Side-chain replacements in a minibinder against a DUF1071 domain-containing protein

The target is a DUF1071 domain-containing protein from the Bacteroidota/Chlorobiota group.

Target sequence: MEATHHTLAEIETGPRPLADILKDLARPIPARHLREKKQGSAVLTFCPWYRTQKILDHYTRGHWESRVTGITTSDERVFVTVRVTIHAAEGSFSREATGTERLSVNAYGDPSSNAESMAFRRACAKFGLGLHLYEKED

Starting binder sequence: SEEEDRRELQRLFRQIQRLIRQLRRMRRQGASPEAIRRVRRQLHRLLRQFRRVNQRSQRRQARRRRRQQ

In silico complex, binder last:
Amino acid sequence: MEATHHTLAEIETGPRPLADILKDLARPIPARHLREKKQGSAVLTFCPWYRTQKILDHYTRGHWESRVTGITTSDERVFVTVRVTIHAAEGSFSREATGTERLSVNAYGDPSSNAESMAFRRACAKFGLGLHLYEKED
Amino acid sequence: SEEEDRRELQRLFRQIQRLIRQLRRMRRQGASPEAIRRVRRQLHRLLRQFRRVNQRSQRRQARRRRRQQ
Repeated sequence: MEATHHTLAEIETGPRPLADILKDLARPIPARHLREKKQGSAVLTFCPWYRTQKILDHYTRGHWESRVTGITTSDERVFVTVRVTIHAAEGSFSREATGTERLSVNAYGDPSSNAESMAFRRACAKFGLGLHLYEKED
Repeated sequence: SEEEDRRELQRLFRQIQRLIRQLRRMRRQGASPEAIRRVRRQLHRLLRQFRRVNQRSQRRQARRRRRQQ
């Protein structure tokens, strides 16, 4: 009976050294976690926000957070800034990024949520997560 | 407090999202320029409020980090 039940003492819960976290985040994202999105004539490969969040949970042991730190608009676009903070053994480290989306009619959700998701992924990329996907520009 | 600021930022962000969705619907439906301006003014008020609360929250975090050093 006890052989099939793990105690909290057997689950690693503390923050990890930053170098170990960054090394793990820099690993290429397995293809099973990636999706494709058509944008005009181009096909964009990206990691959905919910899978990016899962990867962060795994490699940081849940010691991370994100928050919206800015939102602004022009007549045609919304801009959202997200800060991702990783709580490592050495302390807390933050990266910020801005995402954007058009305010015009969009069949795939709302512009502020799209901009937030883009900002989140870009902030994670500044920690190395999925960075290789952004290096594939023409 | 920091928790109060965090909750207020989340509340403001959700309100801002709702107004952005509303503006998109109004443009799709051909709403009058006056109606759009009214909603845009409300949106700008919330954006300013978000900025103020966020700046206060950032100052509070900076002071806490200095005390821990």

All structures and binding changes described here are computed predictions, not laboratory measurements.

The first candidate, F13W, is predicted to bind more weakly than its parent, the starting design. Phe13, in the binder's first helix, rests against target Val68, Ile71, Val80 and Glu116. With tryptophan the complex cannot be modelled reliably, so contacts offer no explanation. The parent is retained.

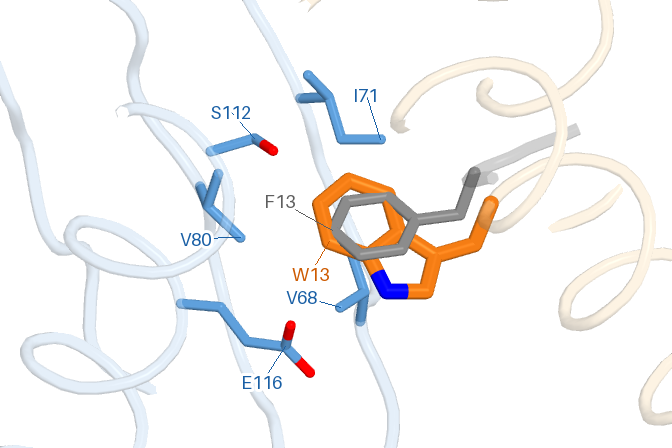
F13W beside target Val68, Ile71, Val80, Ser112 and Glu116, with the old side chain gray, the new one orange and target residues blue. The close-ups each come from a single predicted structure, whose polar contacts are dashed; some don't hold up in repeat predictions, and the text doesn't count them.

Introducing R24N/Q58E greatly increases predicted affinity. In the first helix, Arg24 hydrogen-bonds to the backbone of target Asn106 and Gly109, whereas the shorter Asn24 bonds to that of Leu103. In the second helix, Gln58 only grazes target Arg83, but Glu58 forms a salt bridge with it, despite the like charge of target Glu96 nearby. Either replacement could account for the gain, and both pass into the new parent.

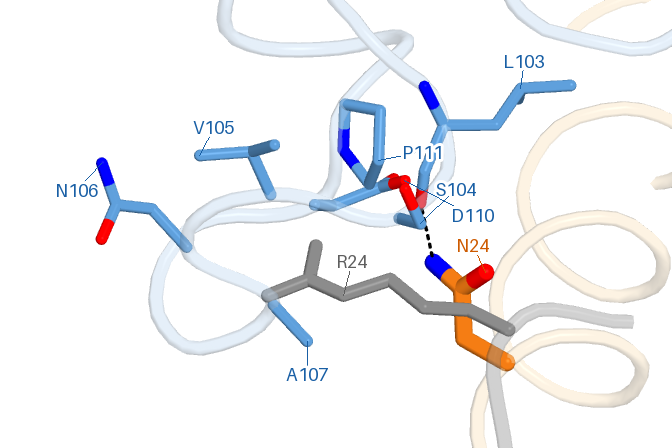
R24N with target Leu103 to Ala107, Asp110 and Pro111.

Judged against this parent, the L47I candidate has a firmer modelled hold. This second-helix side chain shifts its packing from target Ile71 to Thr72, and binder Gln61 gains a hydrogen bond to target Arg83. Isoleucine branches closer to the backbone and may fit this strand better. It is carried forward.

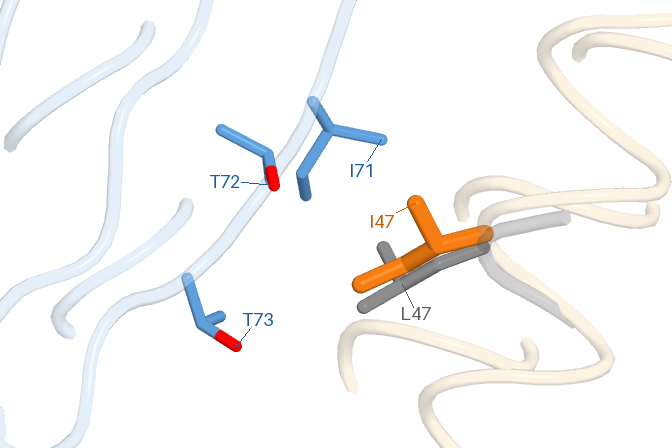
L47I with target Ile71, Thr72 and Thr73.

The F13Y candidate is expected to bind more strongly and becomes the parent. Tyrosine keeps the ring against target Val68, Ile71 and Glu116, gives up Val80, and adds hydrogen bonds to Glu116 and the Ser112 backbone. Its hydroxyl plausibly suits the polar edge of this hydrophobic patch. The gain comes despite loss of the bond between binder Gln61 and target Arg83.

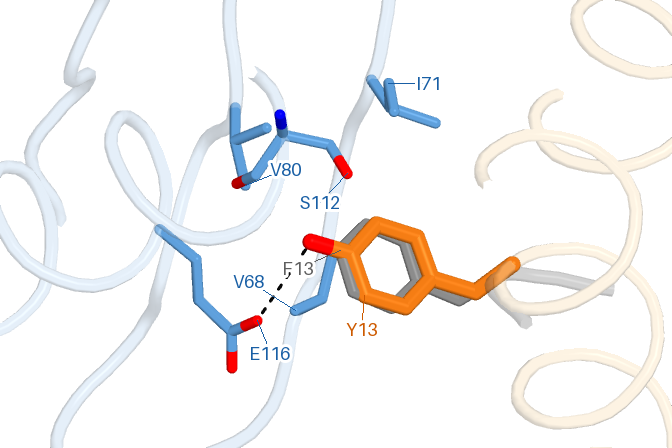
F13Y with target Val68, Ile71, Val80, Ser112 and Glu116.

Introducing N54M leaves predicted affinity essentially unchanged. Asn54, in the binder's second helix, hydrogen-bonds to target Arg67 and the Thr69 backbone, while methionine retains only the packing on Thr69. Those bonds appear dispensable, although new contact between binder Arg28 and target Val105 may compensate. The parent keeps Asn54.

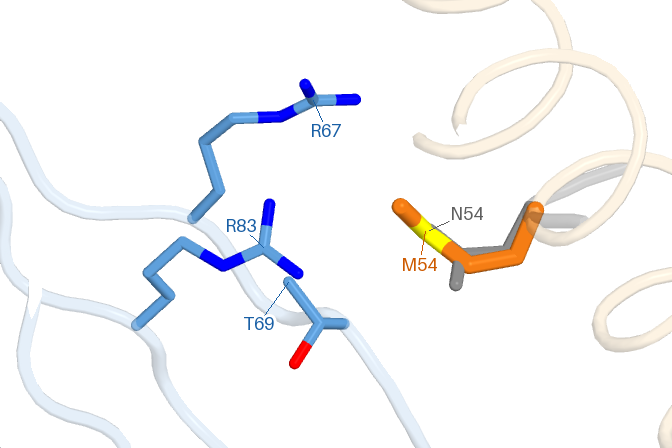
N54M with target Arg67, Thr69 and Arg83.

With F50L, the modelled hold is far looser than the parent's. Phe50, in the second helix, lies along the target strand from Val68 to Ile71, where Gly70, lacking a side chain, leaves room for a flat ring. Leucine hardly reaches this surface, and binder Asn54 loses its bond to target Arg67. The lost coverage probably explains the drop, and Phe50 stays.

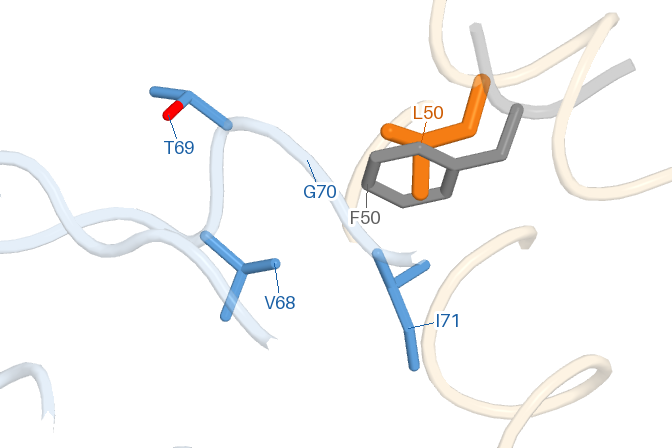
F50L with target Val68, Thr69, Gly70 and Ile71.

Overall, the R27N candidate is predicted to bind no differently and is not adopted. Arg27, in the first helix, only brushes target Asp75 and Leu103, and asparagine makes no lasting contact, so little seems to be given up.

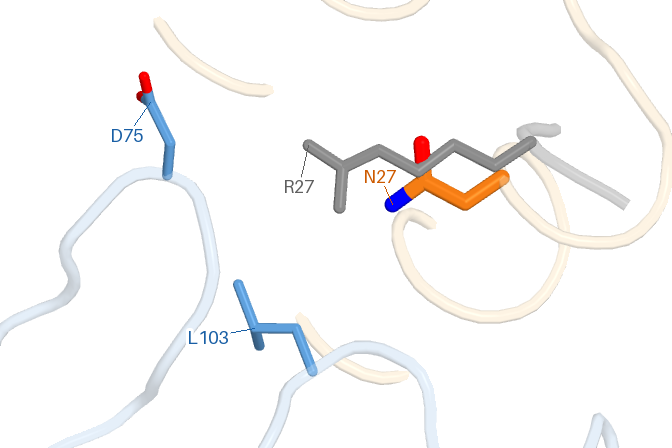
R27N with target Asp75 and Leu103.

Introducing Q61K has no appreciable effect on computed affinity. Gln61, late in the second helix, scarcely meets target Arg83. Lysine brings positive charge near both that residue and target Arg67, but the flexible side chain may escape much of the repulsion at this peripheral site. The parent stands.

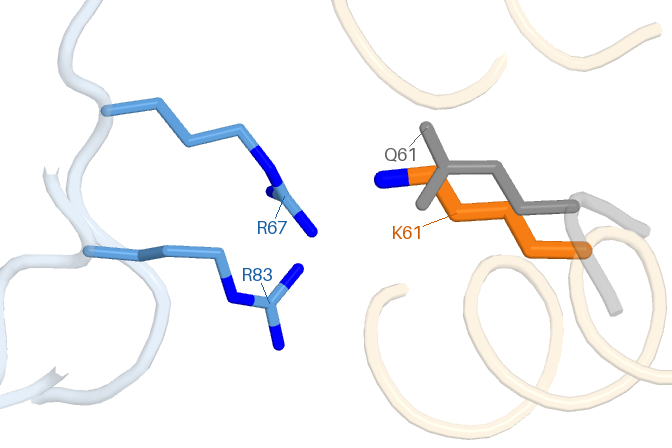
Q61K with target Arg67 and Arg83.

Relative to the parent, F50W loosens the predicted hold and is dropped. Tryptophan covers the same target stretch as phenylalanine, Val68 to Ile71. Although the first helix gains some packing, binder Gln17 and Asn24 lose hydrogen bonds to target Ser112 and Leu103, and binder Ile47 leaves target Thr72. The larger ring may shift how the binder sits.

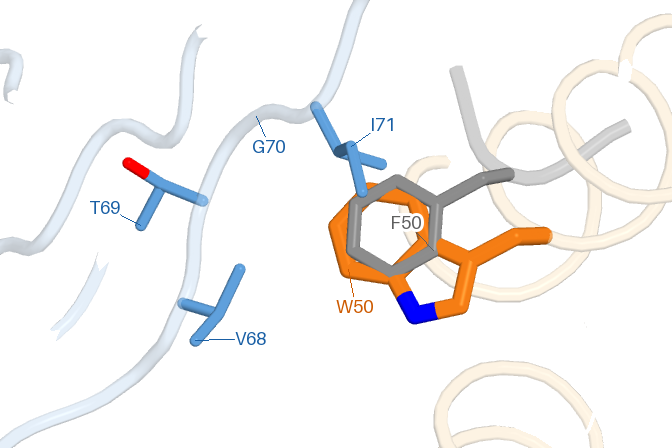
F50W with target Val68, Thr69, Gly70 and Ile71.

The R6L/F50Y candidate is predicted to bind more weakly and is set aside. Early in the first helix, Leu6 exchanges the salt bridge between Arg6 and target Glu65 for packing on target Arg67. Binder Tyr50 stays on the strand and hydrogen-bonds to the target Val68 backbone, while binder Gln17 loses a bond to target Ser113. The decline cannot be assigned to either replacement alone.

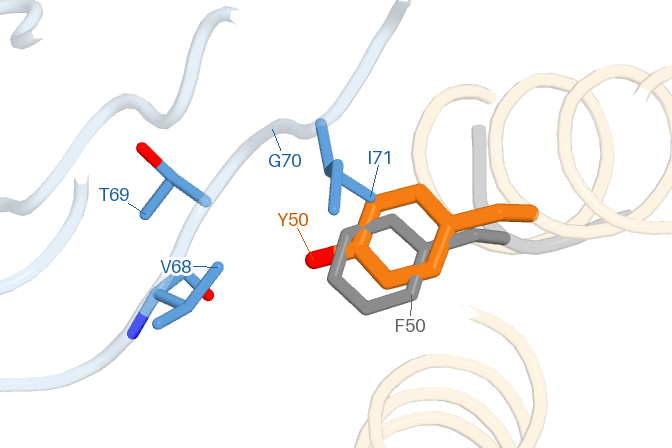
F50Y with target Val68, Thr69, Gly70 and Ile71.

Introducing R21N leaves expected affinity about where it was. Arg21, in the first helix, forms a salt bridge with target Asp110, whereas asparagine only skims Asp110 and Pro111. The ion pair seems to contribute little, as is common where water competes for the charges. Arg21 remains.

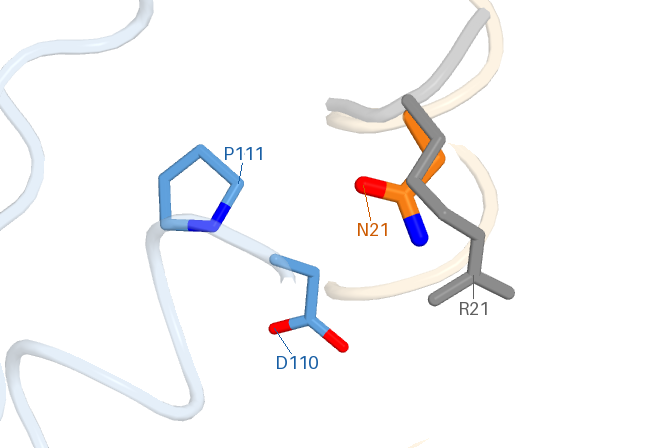
R21N with target Asp110 and Pro111.

Against the parent, the R27Y candidate has a firmer predicted hold. Tyrosine settles on target Leu103, which arginine only brushed. Binder Ile20 also gains packing on target Val78 and Ser112, and binder Arg21 on target Asp110. Since asparagine made no difference here, the benefit probably comes from adding a ring rather than removing a charge. This candidate becomes the parent.

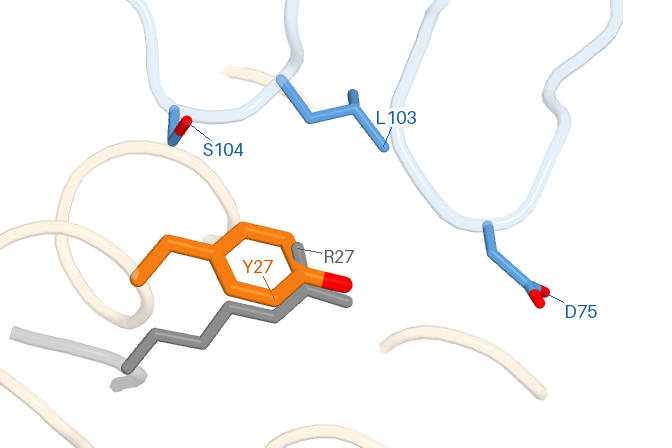
R27Y with target Asp75, Leu103 and Ser104.

The I20P candidate is predicted to bind far more weakly and is discarded. Binder Ile20 sits against target Val78, Pro111 and Ser112, while proline meets Pro111 and Leu103. Binder Gln17 loses its bond to target Ser112, and binder Leu23 leaves target Leu103. Proline cannot donate a backbone hydrogen bond and may distort the first helix, so the loss need not reflect packing alone.

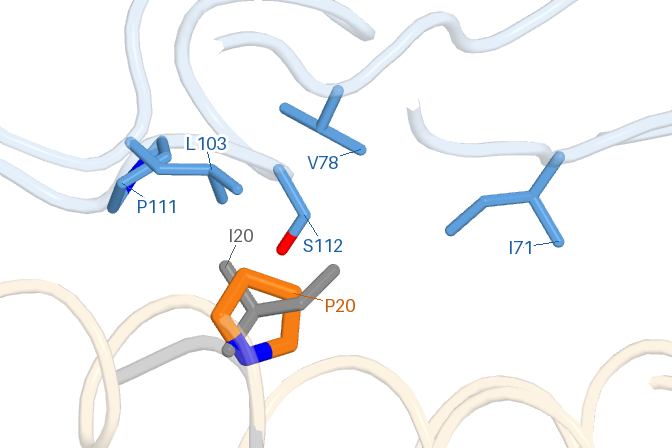
I20P with target Ile71, Val78, Leu103, Pro111 and Ser112.

Introducing Y27F leaves modelled affinity much the same. Phenylalanine still lies on target Leu103 and also reaches Ser104, while binder Arg40 loses a bond to the target Ser74 backbone. The ring thus appears to matter more than the hydroxyl. The parent keeps Tyr27.

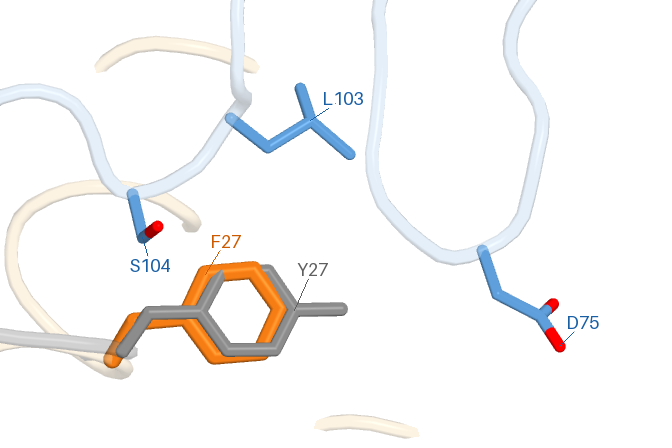
Y27F with target Asp75, Leu103 and Ser104.

With R28T, the computed hold is neither firmer nor looser. Arg28, at the end of the first helix, lightly touches the target loop from Ser104 to Asn106, and threonine packs on Asn106. Binder Asn24 moves its backbone bonding from target Leu103 to Asn106 and Gly109, suggesting that the loop offers comparable alternatives. The replacement is not kept.

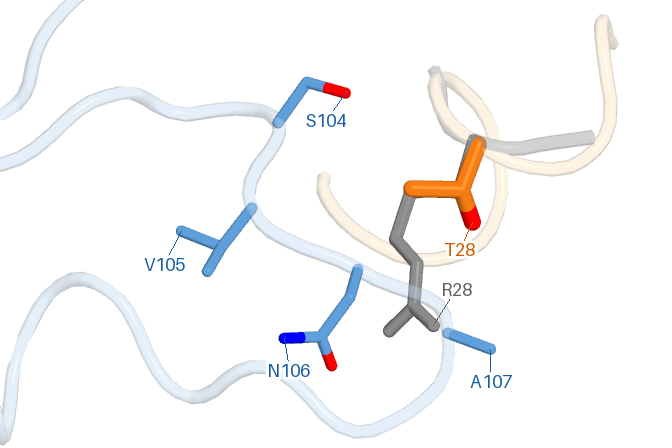
R28T with target Ser104, Val105, Asn106 and Ala107.

On balance, the Y13W candidate is expected to bind no differently, and Tyr13 stays. Tryptophan loses the hydrogen bond to target Glu116 but extends packing to Val80 and Ser112, perhaps an even trade. The same residue fared worse than phenylalanine in the starting design, so its effect seems to depend on the rest of the binder, and bulk alone cannot explain the earlier result.

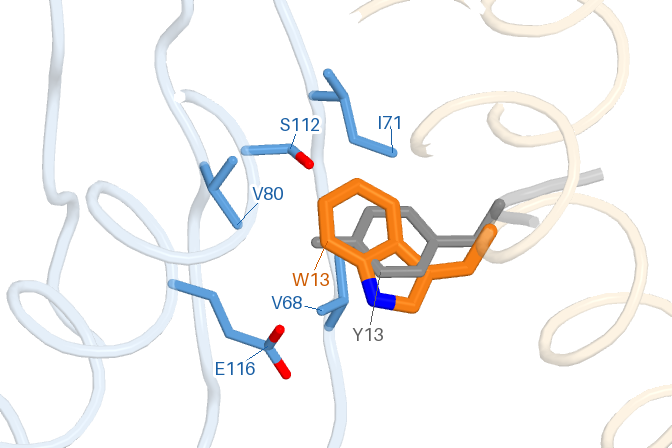
Y13W with target Val68, Ile71, Val80, Ser112 and Glu116.

Introducing Q17M/N24Q decreases predicted affinity. Binder Met17 cannot keep the hydrogen bond from Gln17 to target Ser112. Binder Asn24 bonds to the backbone of target Leu103 and Val105, whereas the longer Gln24 turns to Glu101 and the Arg102 backbone. Binder Ile20 also loses contact with target Pro111 and Ser112. The first helix may be displaced, but the two effects cannot be separated, and neither replacement is kept.

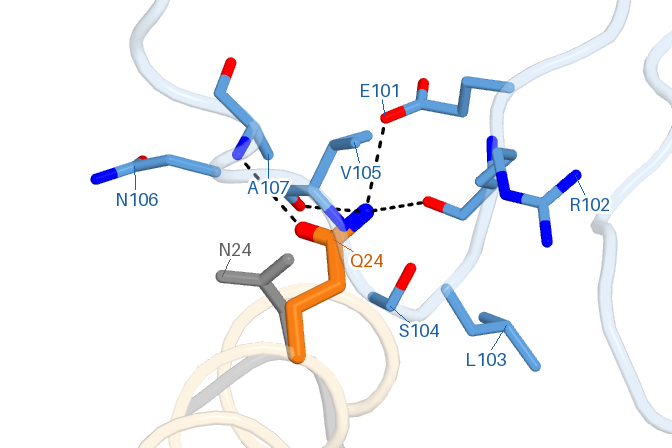
N24Q with target Glu101 to Ala107.

The best design overall is the parent carrying F13Y/R24N/R27Y/L47I/Q58E. Its interface is modelled with confidence, and it is predicted to bind far more strongly than the starting design.

Final binder sequence: SEEEDRRELQRLYRQIQRLIRQLNRMYRQGASPEAIRRVRRQLHRLIRQFRRVNQRSERRQARRRRRQQ

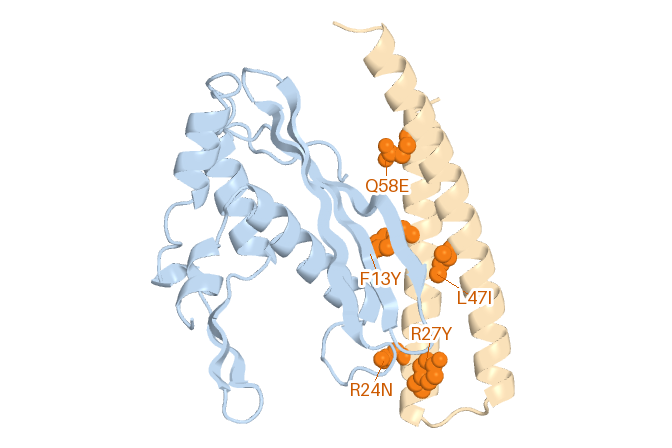
The final complex, with the target pale blue, the binder pale orange and the side chains that differ from the start as orange spheres.

For this target, the predictions favor well-fitted aromatic and hydrophobic side chains. Binder position 50 does best with phenylalanine over target Val68 to Ile71. Position 13 favors tyrosine beside target Val68, Ile71 and Glu116, with tryptophan comparable in the final design. Position 27 benefits from tyrosine or phenylalanine on target Leu103. Isoleucine suits position 47 against target Thr72, and position 20 against target Val78, Pro111 and Ser112, although only proline was compared there.

Among polar residues, the predictions favor binder Asn24 against the target loop backbone together with Glu58 near target Arg67 and Arg83. They also support keeping binder Gln17 on target Ser112, but none of these residues was changed alone. Binder positions 21, 28, 54 and 61 tolerate the replacements tried. The predictions argue against proline at position 20, leucine or tryptophan at position 50, and the pairs R6L/F50Y and Q17M/N24Q.